Q: What is the target?

A: It is an ester cyclase from Neoroseomonas eburnea, possibly just one domain of the protein. The binder is a nanobody.

Q: Here are the starting sequences.

Target: MARIRAAFPDWREEIEEVVFEADRIVVRYVSTGTQDGPFLDRPPSGAKVRVDGISIFRIADGRIAEQWCLIDDLAFFQQIRQGAG

Nanobody: QVQLQESGGGLVQAGDSLRLSCAASGRTSEKNITGWFRQAPGKEREFVAASALNDYLADSVKGRFTISRNNAKNTVYLQMNSLKPEDTAVYYCVAIDLGTDYDGRLFIGNPYWGQGTQVTVSS

Modelled complex:
Amino acid sequence: MARIRAAFPDWREEIEEVVFEADRIVVRYVSTGTQDGPFLDRPPSGAKVRVDGISIFRIADGRIAEQWCLIDDLAFFQQIRQGAG
Amino acid sequence: QVQLQESGGGLVQAGDSLRLSCAASGRTSEKNITGWFRQAPGKEREFVAASALNDYLADSVKGRFTISRNNAKNTVYLQMNSLKPEDTAVYYCVAIDLGTDYDGRLFIGNPYWGQGTQVTVSS
């Protein structure tokens, strides 16, 4: 929260799909934000990013026992590198 | 911290309807998953229904149960129609908050569970 929000104060996830199966929850989402602060030694650029992600959670004994996620880091860094356009 | 209180359980006959309510107190997020699990004697807790982006129902209750929400009251409802003896169980409300971790990834917290409400369906 603190690291991403320092550079992207408006960072948010929009849920696209939720799937329940047995003891698993799968969430597909899109993260968006605007680079208004420094990030990875790059000054604030005003770049607007849109990054796809999928997370899978497994519940056991009433708790989150595992989670796995994949996000499109390549697209994220490419959008920052290109700047605001 | 979220606290969940189920109500509406009871003893009914096969074919009857019941409506369960789950009232949440404490802070809740607009981005959450709320729902119902049930546990019959000697069995593991099983998924019944959830409300998130859409409504999700277990195959065993599709067409008979529906889930709905009143966000102003922080309450989720399970309407159970055409009840069968196989629906006999303790019904637990569950709430799962969605958030963002340090690196901007979707994070889900440990589920909050209510204390349960008994539903008994006699043949």
């Amino acid at each position: 929260m603190a690291r991403i929000r320092a550079a992207f104060p408006d960072w948010r996830e929009e849920i696209e799909e939720v799937v329940f199966e047995a003891d698993r929850i799968v969430v597909r989402y899109v993260s968006t934000g605007t680079q208004d602060g420094p990030f990875l030694d790059r000054p604030p650029s005003g770049a607007k990013v849109r990054v796809d992600g999928i997370s899978i959670f497994r519940i056991a004994d009433g708790r989150i026992a595992e989670q796995w996620c994949l996000i499109d880091d390549l697209a994220f860094f490419q959008q920052i590198r290109q700047g605001a356009g | 911290q979220v606290q969940l209180q189920e109500s509406g359980g009871g003893l009914v006959q096969a074919g009857d309807s019941l409506r369960l309510s789950c009232a949440a107190s404490g802070r809740t997020s607009e981005k959450n998953i709320t729902g119902w699990f049930r546990q019959a004697p000697g069995k593991e807790r099983e998924f019944v229904a959830a409300s998130a982006l859409n409504d999700y129902l277990a195959d065993s209750v599709k067409g008979r149960f529906t889930i709905s929400r009143n966000n102003a009251k922080n309450t989720v409802y399970l309407q159970m129609n055409s009840l069968k003896p196989e629906d006999t169980a303790v019904y637990y409300c569950v709430a799962i908050d969605l958030g963002t971790d340090y690196d901007g990834r979707l994070f889900i917290g440990n589920p909050y569970w209510g204390q349960g409400t008994q539903v008994t369906v006699s043949s």

Where is the site?

A: It lies mostly on the target's strands, including Glu13 to Phe20, Phe57 and Ile64, and extends toward the N-terminus. The nanobody meets it largely through CDR3. Numbering is sequential along each chain and follows no antibody scheme. All structures and outcomes here are computer predictions, not measurements. Each variant is compared with its parent, the best design so far.

Q: What do D101R and N110F do in CDR3?

A: The variant ranks about the same, so the parent stays. Position 101 only grazes target Ile4 with either charge. Asn110 rests against target Arg63 and hydrogen-bonds to the backbone of Ile64, whereas Phe loses the bond and just brushes Arg63. That bond appears dispensable, unless another change compensates.

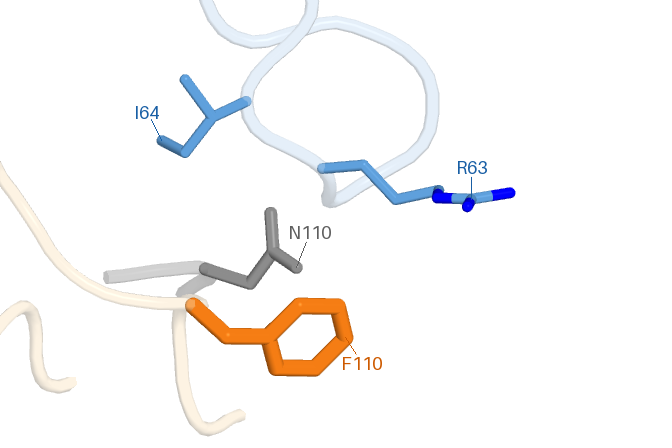
N110F near target Arg63 and Ile64, with the old side chain gray, the new one orange and target residues blue. Dashes in these pictures mark polar contacts in a single prediction; the description keeps to bonds found in a majority of the models.

Q: What about L53P in CDR2 with R105K in CDR3?

A: The predicted effect is neutral, and neither is kept. Leu53 lies against target Glu16, while Pro meets Ile15 instead. Lys105 rests on target Cys69 and Ile71 just as Arg does, probably because both have a long hydrocarbon stem.

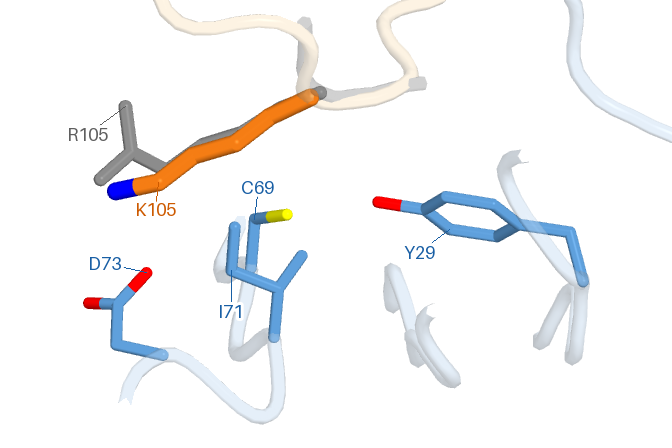
R105K with target Tyr29, Cys69, Ile71 and Asp73.

Q: And D103Y with P111L, both in CDR3?

A: This variant ranks better and becomes the parent. Tyr103 gives up Asp's salt bridge to target Arg3 and makes only glancing contacts. Leu111 keeps Pro's contacts with target Arg63 and Ile64 but leaves Gly62. Binder Leu106 and Ile108 gain backbone hydrogen bonds to target Ser55 and Gln67, respectively. The loop may settle better without a rigid proline, but this pair alone cannot assign the credit.

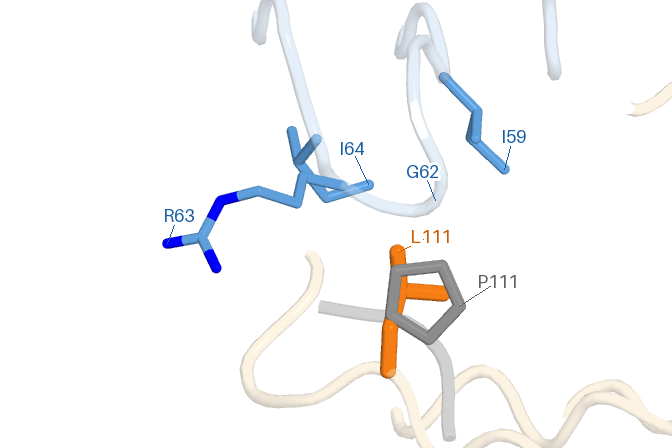
P111L with target Ile59, Gly62, Arg63 and Ile64.

Q: How does I33D in CDR1 fare with Y102L in CDR3?

A: It ranks worse and is dropped. Ile33 lies against target Phe20, but Asp finds no lasting contact. Leu102 keeps Tyr's backbone hydrogen bond with target Ile4 and its contact with Arg3, losing Ala2. Binder Tyr56 also loses its hydrogen bond to target Val18. A charge beside the nonpolar Phe20 is a plausible cause, though neither substitution is isolated.

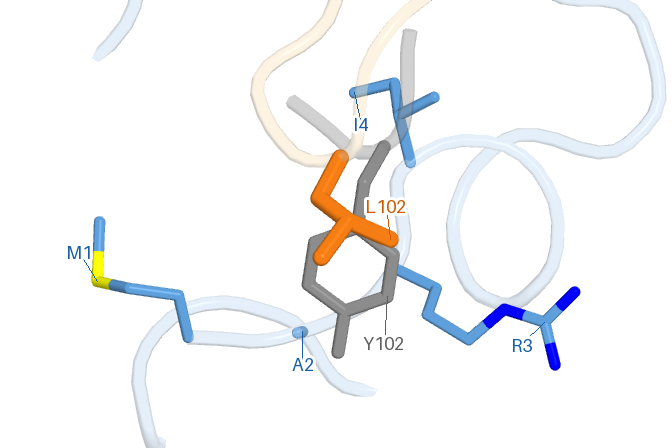
Y102L with target Met1, Ala2, Arg3 and Ile4.

Q: What happens with A50D and Y56L in CDR2?

A: The predicted effect is negative, so the parent stands. Ala50 and Tyr56 both press against target Phe20, and Tyr56 also covers Val18 and hydrogen-bonds to its backbone. Both replacements make only faint contact. Asp is charged and Leu lacks Tyr's ring and hydroxyl, so either could suit this patch poorly.

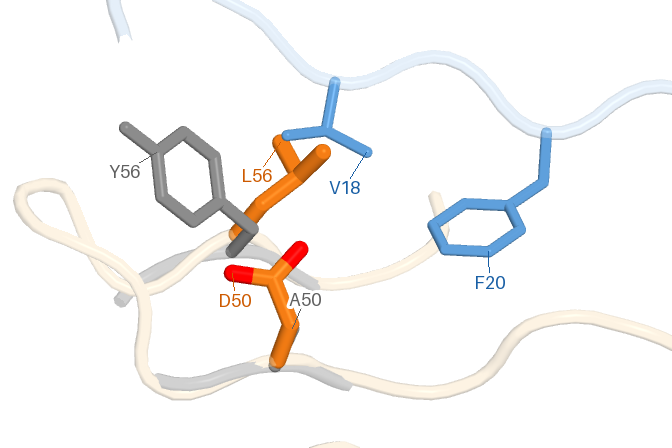
Y56L and A50D near target Val18 and Phe20, with the old binder overlaid on the new pose.

Q: What about T100N and I108F in CDR3?

A: Together they rank lower and are discarded. Asn100 keeps Thr's hydrogen bonds to target Arg5 and Glu13 but no longer sits snugly against Glu13. Phe108 retains Ile's contacts with target Phe57 and Ile64 and adds Val27. The ring may be too bulky, or Thr's methyl group may be missed.

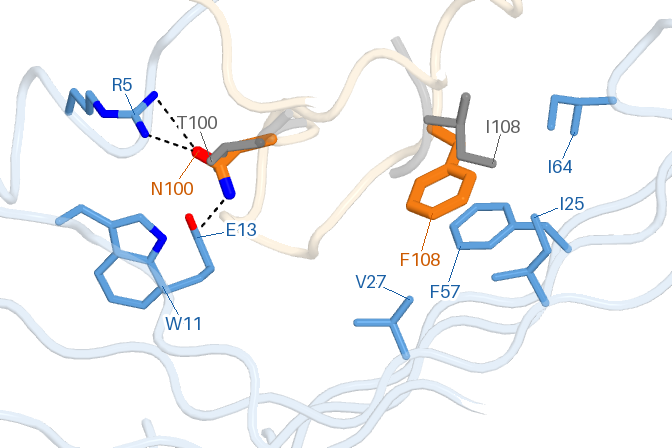
I108F and T100N with target Arg5, Glu13, Val27, Phe57 and Ile64.

Q: What does L111G do?

A: It ranks far worse and is not kept. Leu111 lies against target Arg63 and Ile64, whereas Gly only skims Gly62. Nearby, binder framework residue Trp113 loses its hydrogen bond to the backbone of that glycine. Removing the side chain probably uncovers nonpolar surface and loosens the end of CDR3.

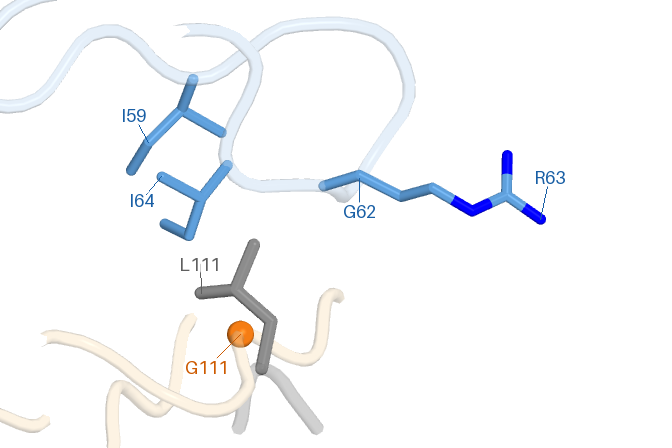
L111G with target Ile59, Gly62, Arg63 and Ile64.

Q: And G99D, in CDR3?

A: This one ranks higher and is the new parent. Neither Gly nor Asp has a persistent target contact. Binder Leu111 gains contact with target Ile59, while Gly104 loses a hydrogen bond to target Trp11 and Leu106 leaves target Val27. These contacts do not clearly explain the gain. Replacing a flexible glycine may steady the loop.

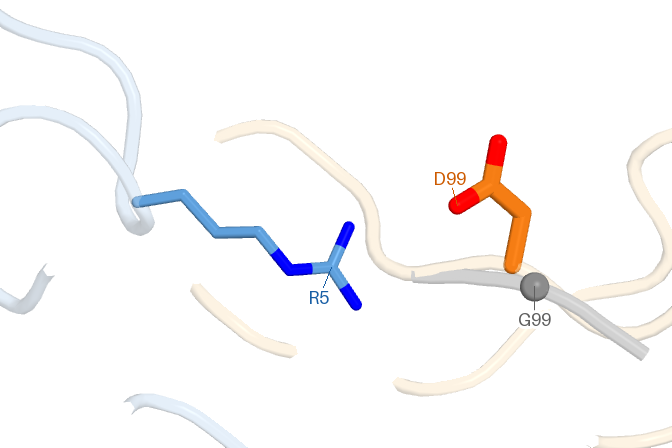
G99D with target Arg5.

Q: How does I108Q fare?

A: The predicted effect is strongly negative, and Ile stays. Ile108 nestles against target Phe57 and Ile64, with a backbone hydrogen bond to Gln67. Gln keeps only a light touch on Phe57. A polar amide seems a poor match for this hydrophobic surface.

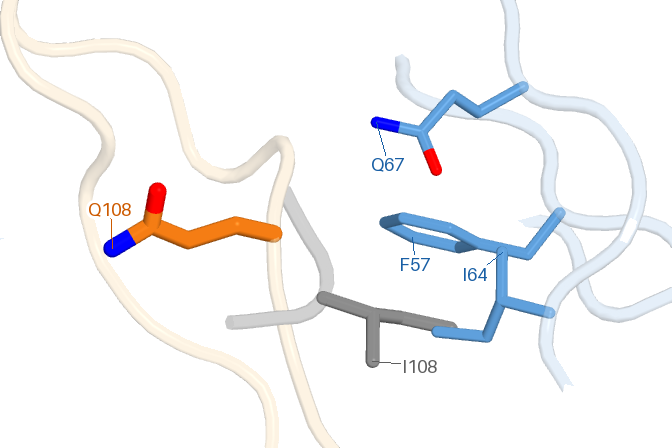
I108Q with target Phe57, Ile64 and Gln67.

Q: What about Y102D?

A: The ranking holds about level, and the parent is retained. Asp loses Tyr's contact with target Ala2, stays against Arg3 and adds a hydrogen bond to its backbone. The backbone-to-backbone bond with target Ile4 survives, which may be why such a different side chain is tolerated.

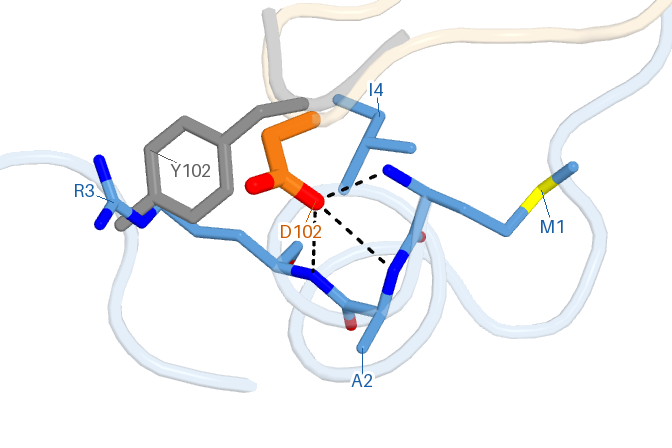
Y102D with target Met1, Ala2, Arg3 and Ile4.

Q: What comes of K31I in CDR1 with F107V in CDR3?

A: The pair ranks much like the parent and is not adopted. Lys31 forms a salt bridge and a hydrogen bond with target Glu13, while Ile has no stable contact. Phe107 leans on target Gln67, which the smaller Val merely brushes. Either these interactions add little, or small gains elsewhere offset them, such as binder Leu98 meeting target Ile15.

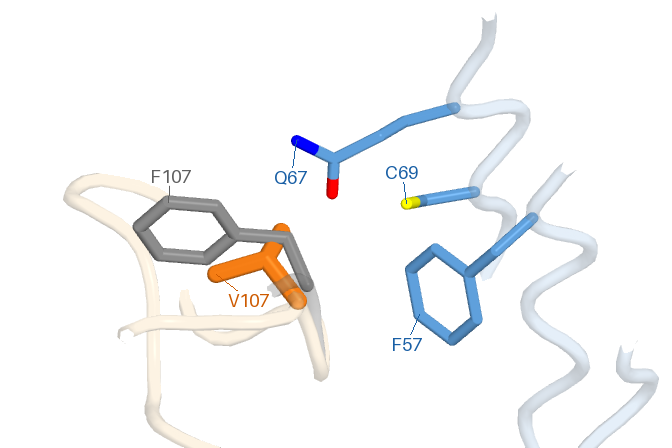
F107V with target Phe57, Gln67 and Cys69.

Q: What does L111P do?

A: Restoring the starting residue ranks far lower, so Leu remains. Pro still meets target Arg63 and Ile64 but loses Ile59, and binder Leu98 comes away from target Phe57. Pro's compact ring probably cannot fill the space as Leu does. This supports a role for P111L in the earlier gain, while leaving D103Y's share unknown.

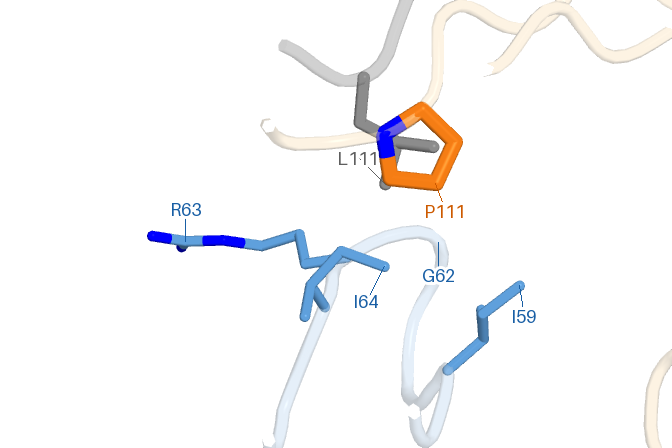
L111P with target Ile59, Gly62, Arg63 and Ile64.

Q: And K31I alone?

A: It ranks about equal, so Lys stays. Ile gives up the salt bridge and hydrogen bond to target Glu13, this time resting against Glu13 and Ile15. With both Ile31 variants neutral, the charge pair looks optional, perhaps because water competes for it.

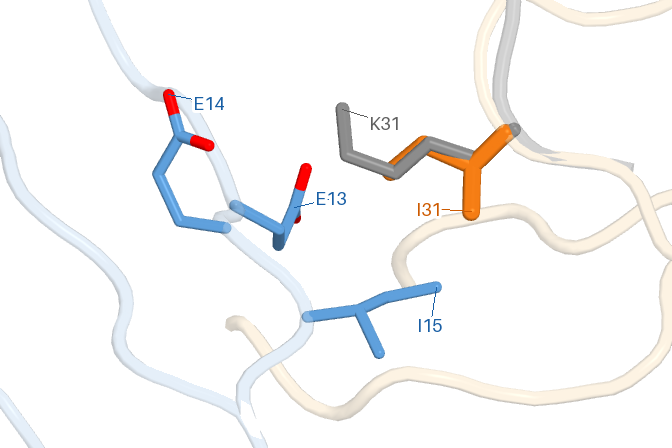
K31I with target Glu13, Glu14 and Ile15.

Q: What about I108V with L111K?

A: The variant ranks far worse and is set aside. Val108 preserves Ile's contacts with target Phe57, Ile64 and Gln67. Lys111 loses target Ile59 and Ile64, lying against Gly62 and Arg63 instead. A positive charge beside an arginine and two isoleucines is the likelier problem, although the smaller Val may contribute.

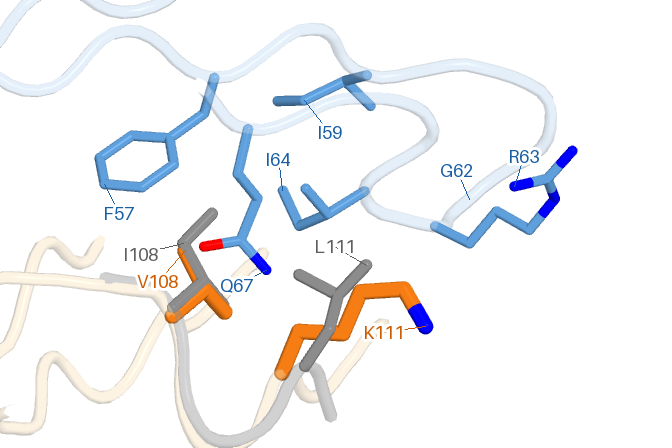
L111K and I108V with target Phe57, Ile59, Arg63, Ile64 and Gln67.

Q: How does L111I compare?

A: It ranks lower, and the parent keeps Leu. Ile holds on to target Ile59 and Ile64 but loses Arg63. It matches Leu in size and branches closer to the backbone, so shape appears to matter here along with hydrophobicity.

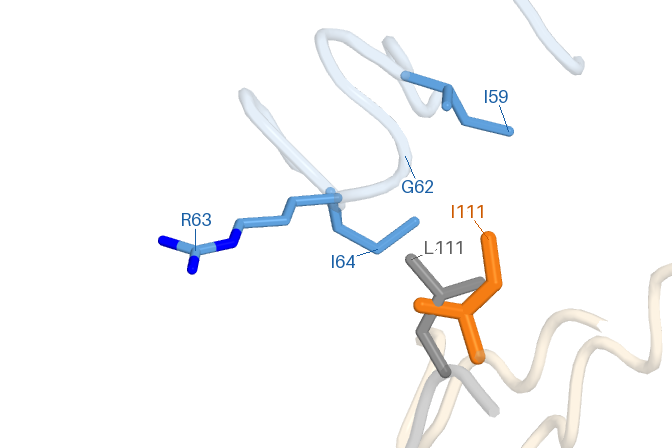
L111I with target Ile59, Gly62, Arg63 and Ile64.

Q: What happens with L106S in CDR3?

A: The predicted effect is large and negative, so it is dropped. Like Leu, Ser touches target Glu13 and Tyr29 and makes backbone hydrogen bonds to Tyr29 and Ser55. It even adds a bond to Glu13, so the contacts alone do not explain the loss. Leu probably buries nonpolar surface that the small, polar Ser leaves open.

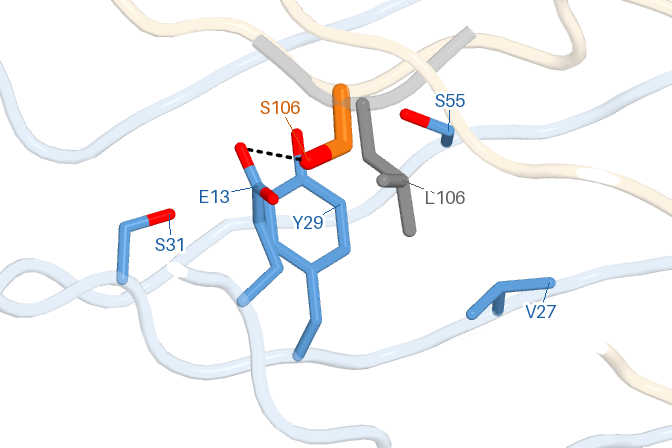
L106S with target Glu13, Val27, Tyr29, Ser31 and Ser55.

Q: And F107V alone?

A: The ranking is essentially unchanged, and Phe stays. Val trades Phe's contact with target Gln67 for faint ones with Phe57, Gln67 and Cys69. As in the paired variant, the aromatic ring seems unnecessary.

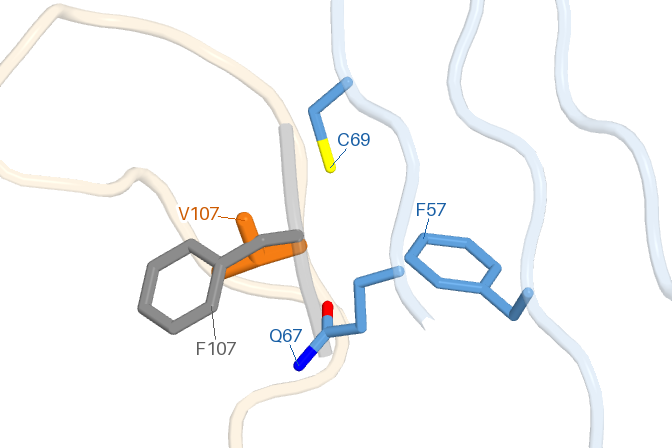
F107V with target Phe57, Gln67 and Cys69.

Q: What does Y102G do?

A: It ranks alongside the parent, which is kept. Gly loses Tyr's contacts with target Ala2 and Arg3 but retains the backbone bond with Ile4. With Asp also tolerated, this position seems to work mainly through its backbone. That points to I33D in the earlier loss, though Y102L is never examined alone.

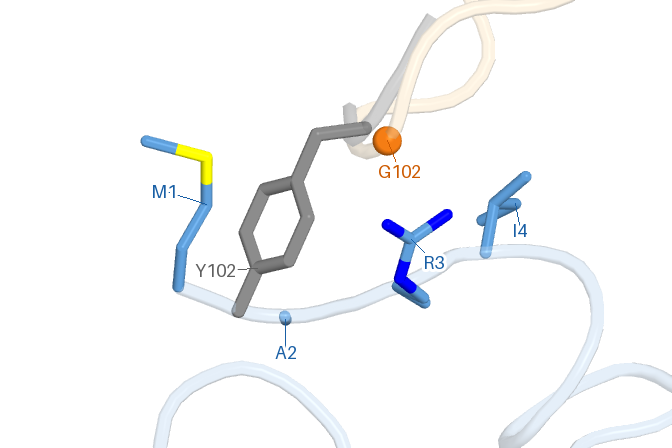
Y102G with target Met1, Ala2, Arg3 and Ile4.

Q: Which design ranks best overall?

A: The one carrying G99D, D103Y and P111L. It ranks far better than the start and its predicted interface is confident, though whether it really binds is unknown.

Its sequence is: QVQLQESGGGLVQAGDSLRLSCAASGRTSEKNITGWFRQAPGKEREFVAASALNDYLADSVKGRFTISRNNAKNTVYLQMNSLKPEDTAVYYCVAIDLDTDYYGRLFIGNLYWGQGTQVTVSS

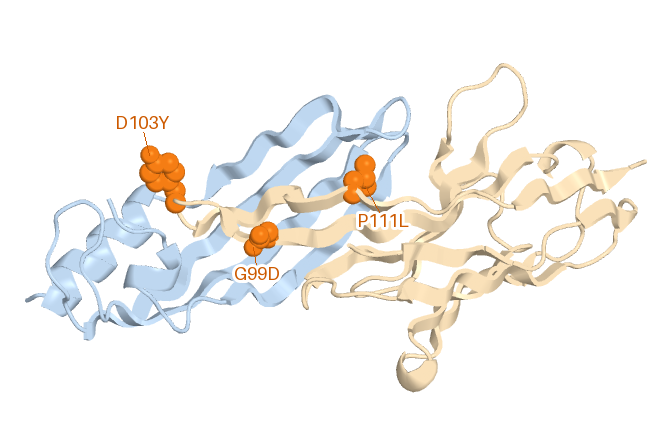
The whole final complex, with the target pale blue, the binder pale orange and the side chains that differ from the start as orange spheres.

Q: What does this target want from a binder?

A: The predictions favor well-fitted aliphatic side chains in CDR3: Leu106 against target Tyr29, Ile108 against target Phe57 and Ile64, and Leu111 across target Ile59, Arg63 and Ile64. They also favor Asp over Gly at binder position 99, for no clear reason in the contacts. Binder positions 31, 102 and 107 tolerate the alternatives tried alone, with 102 keeping its backbone bond to target Ile4.

The predictions argue against polar residues at binder positions 106 and 108, and against replacing Leu111, even with Ile. Less certainly, since the evidence comes from paired substitutions, they favor keeping binder Ala50 and Tyr56 on target Phe20 and avoiding acidic side chains near that ring.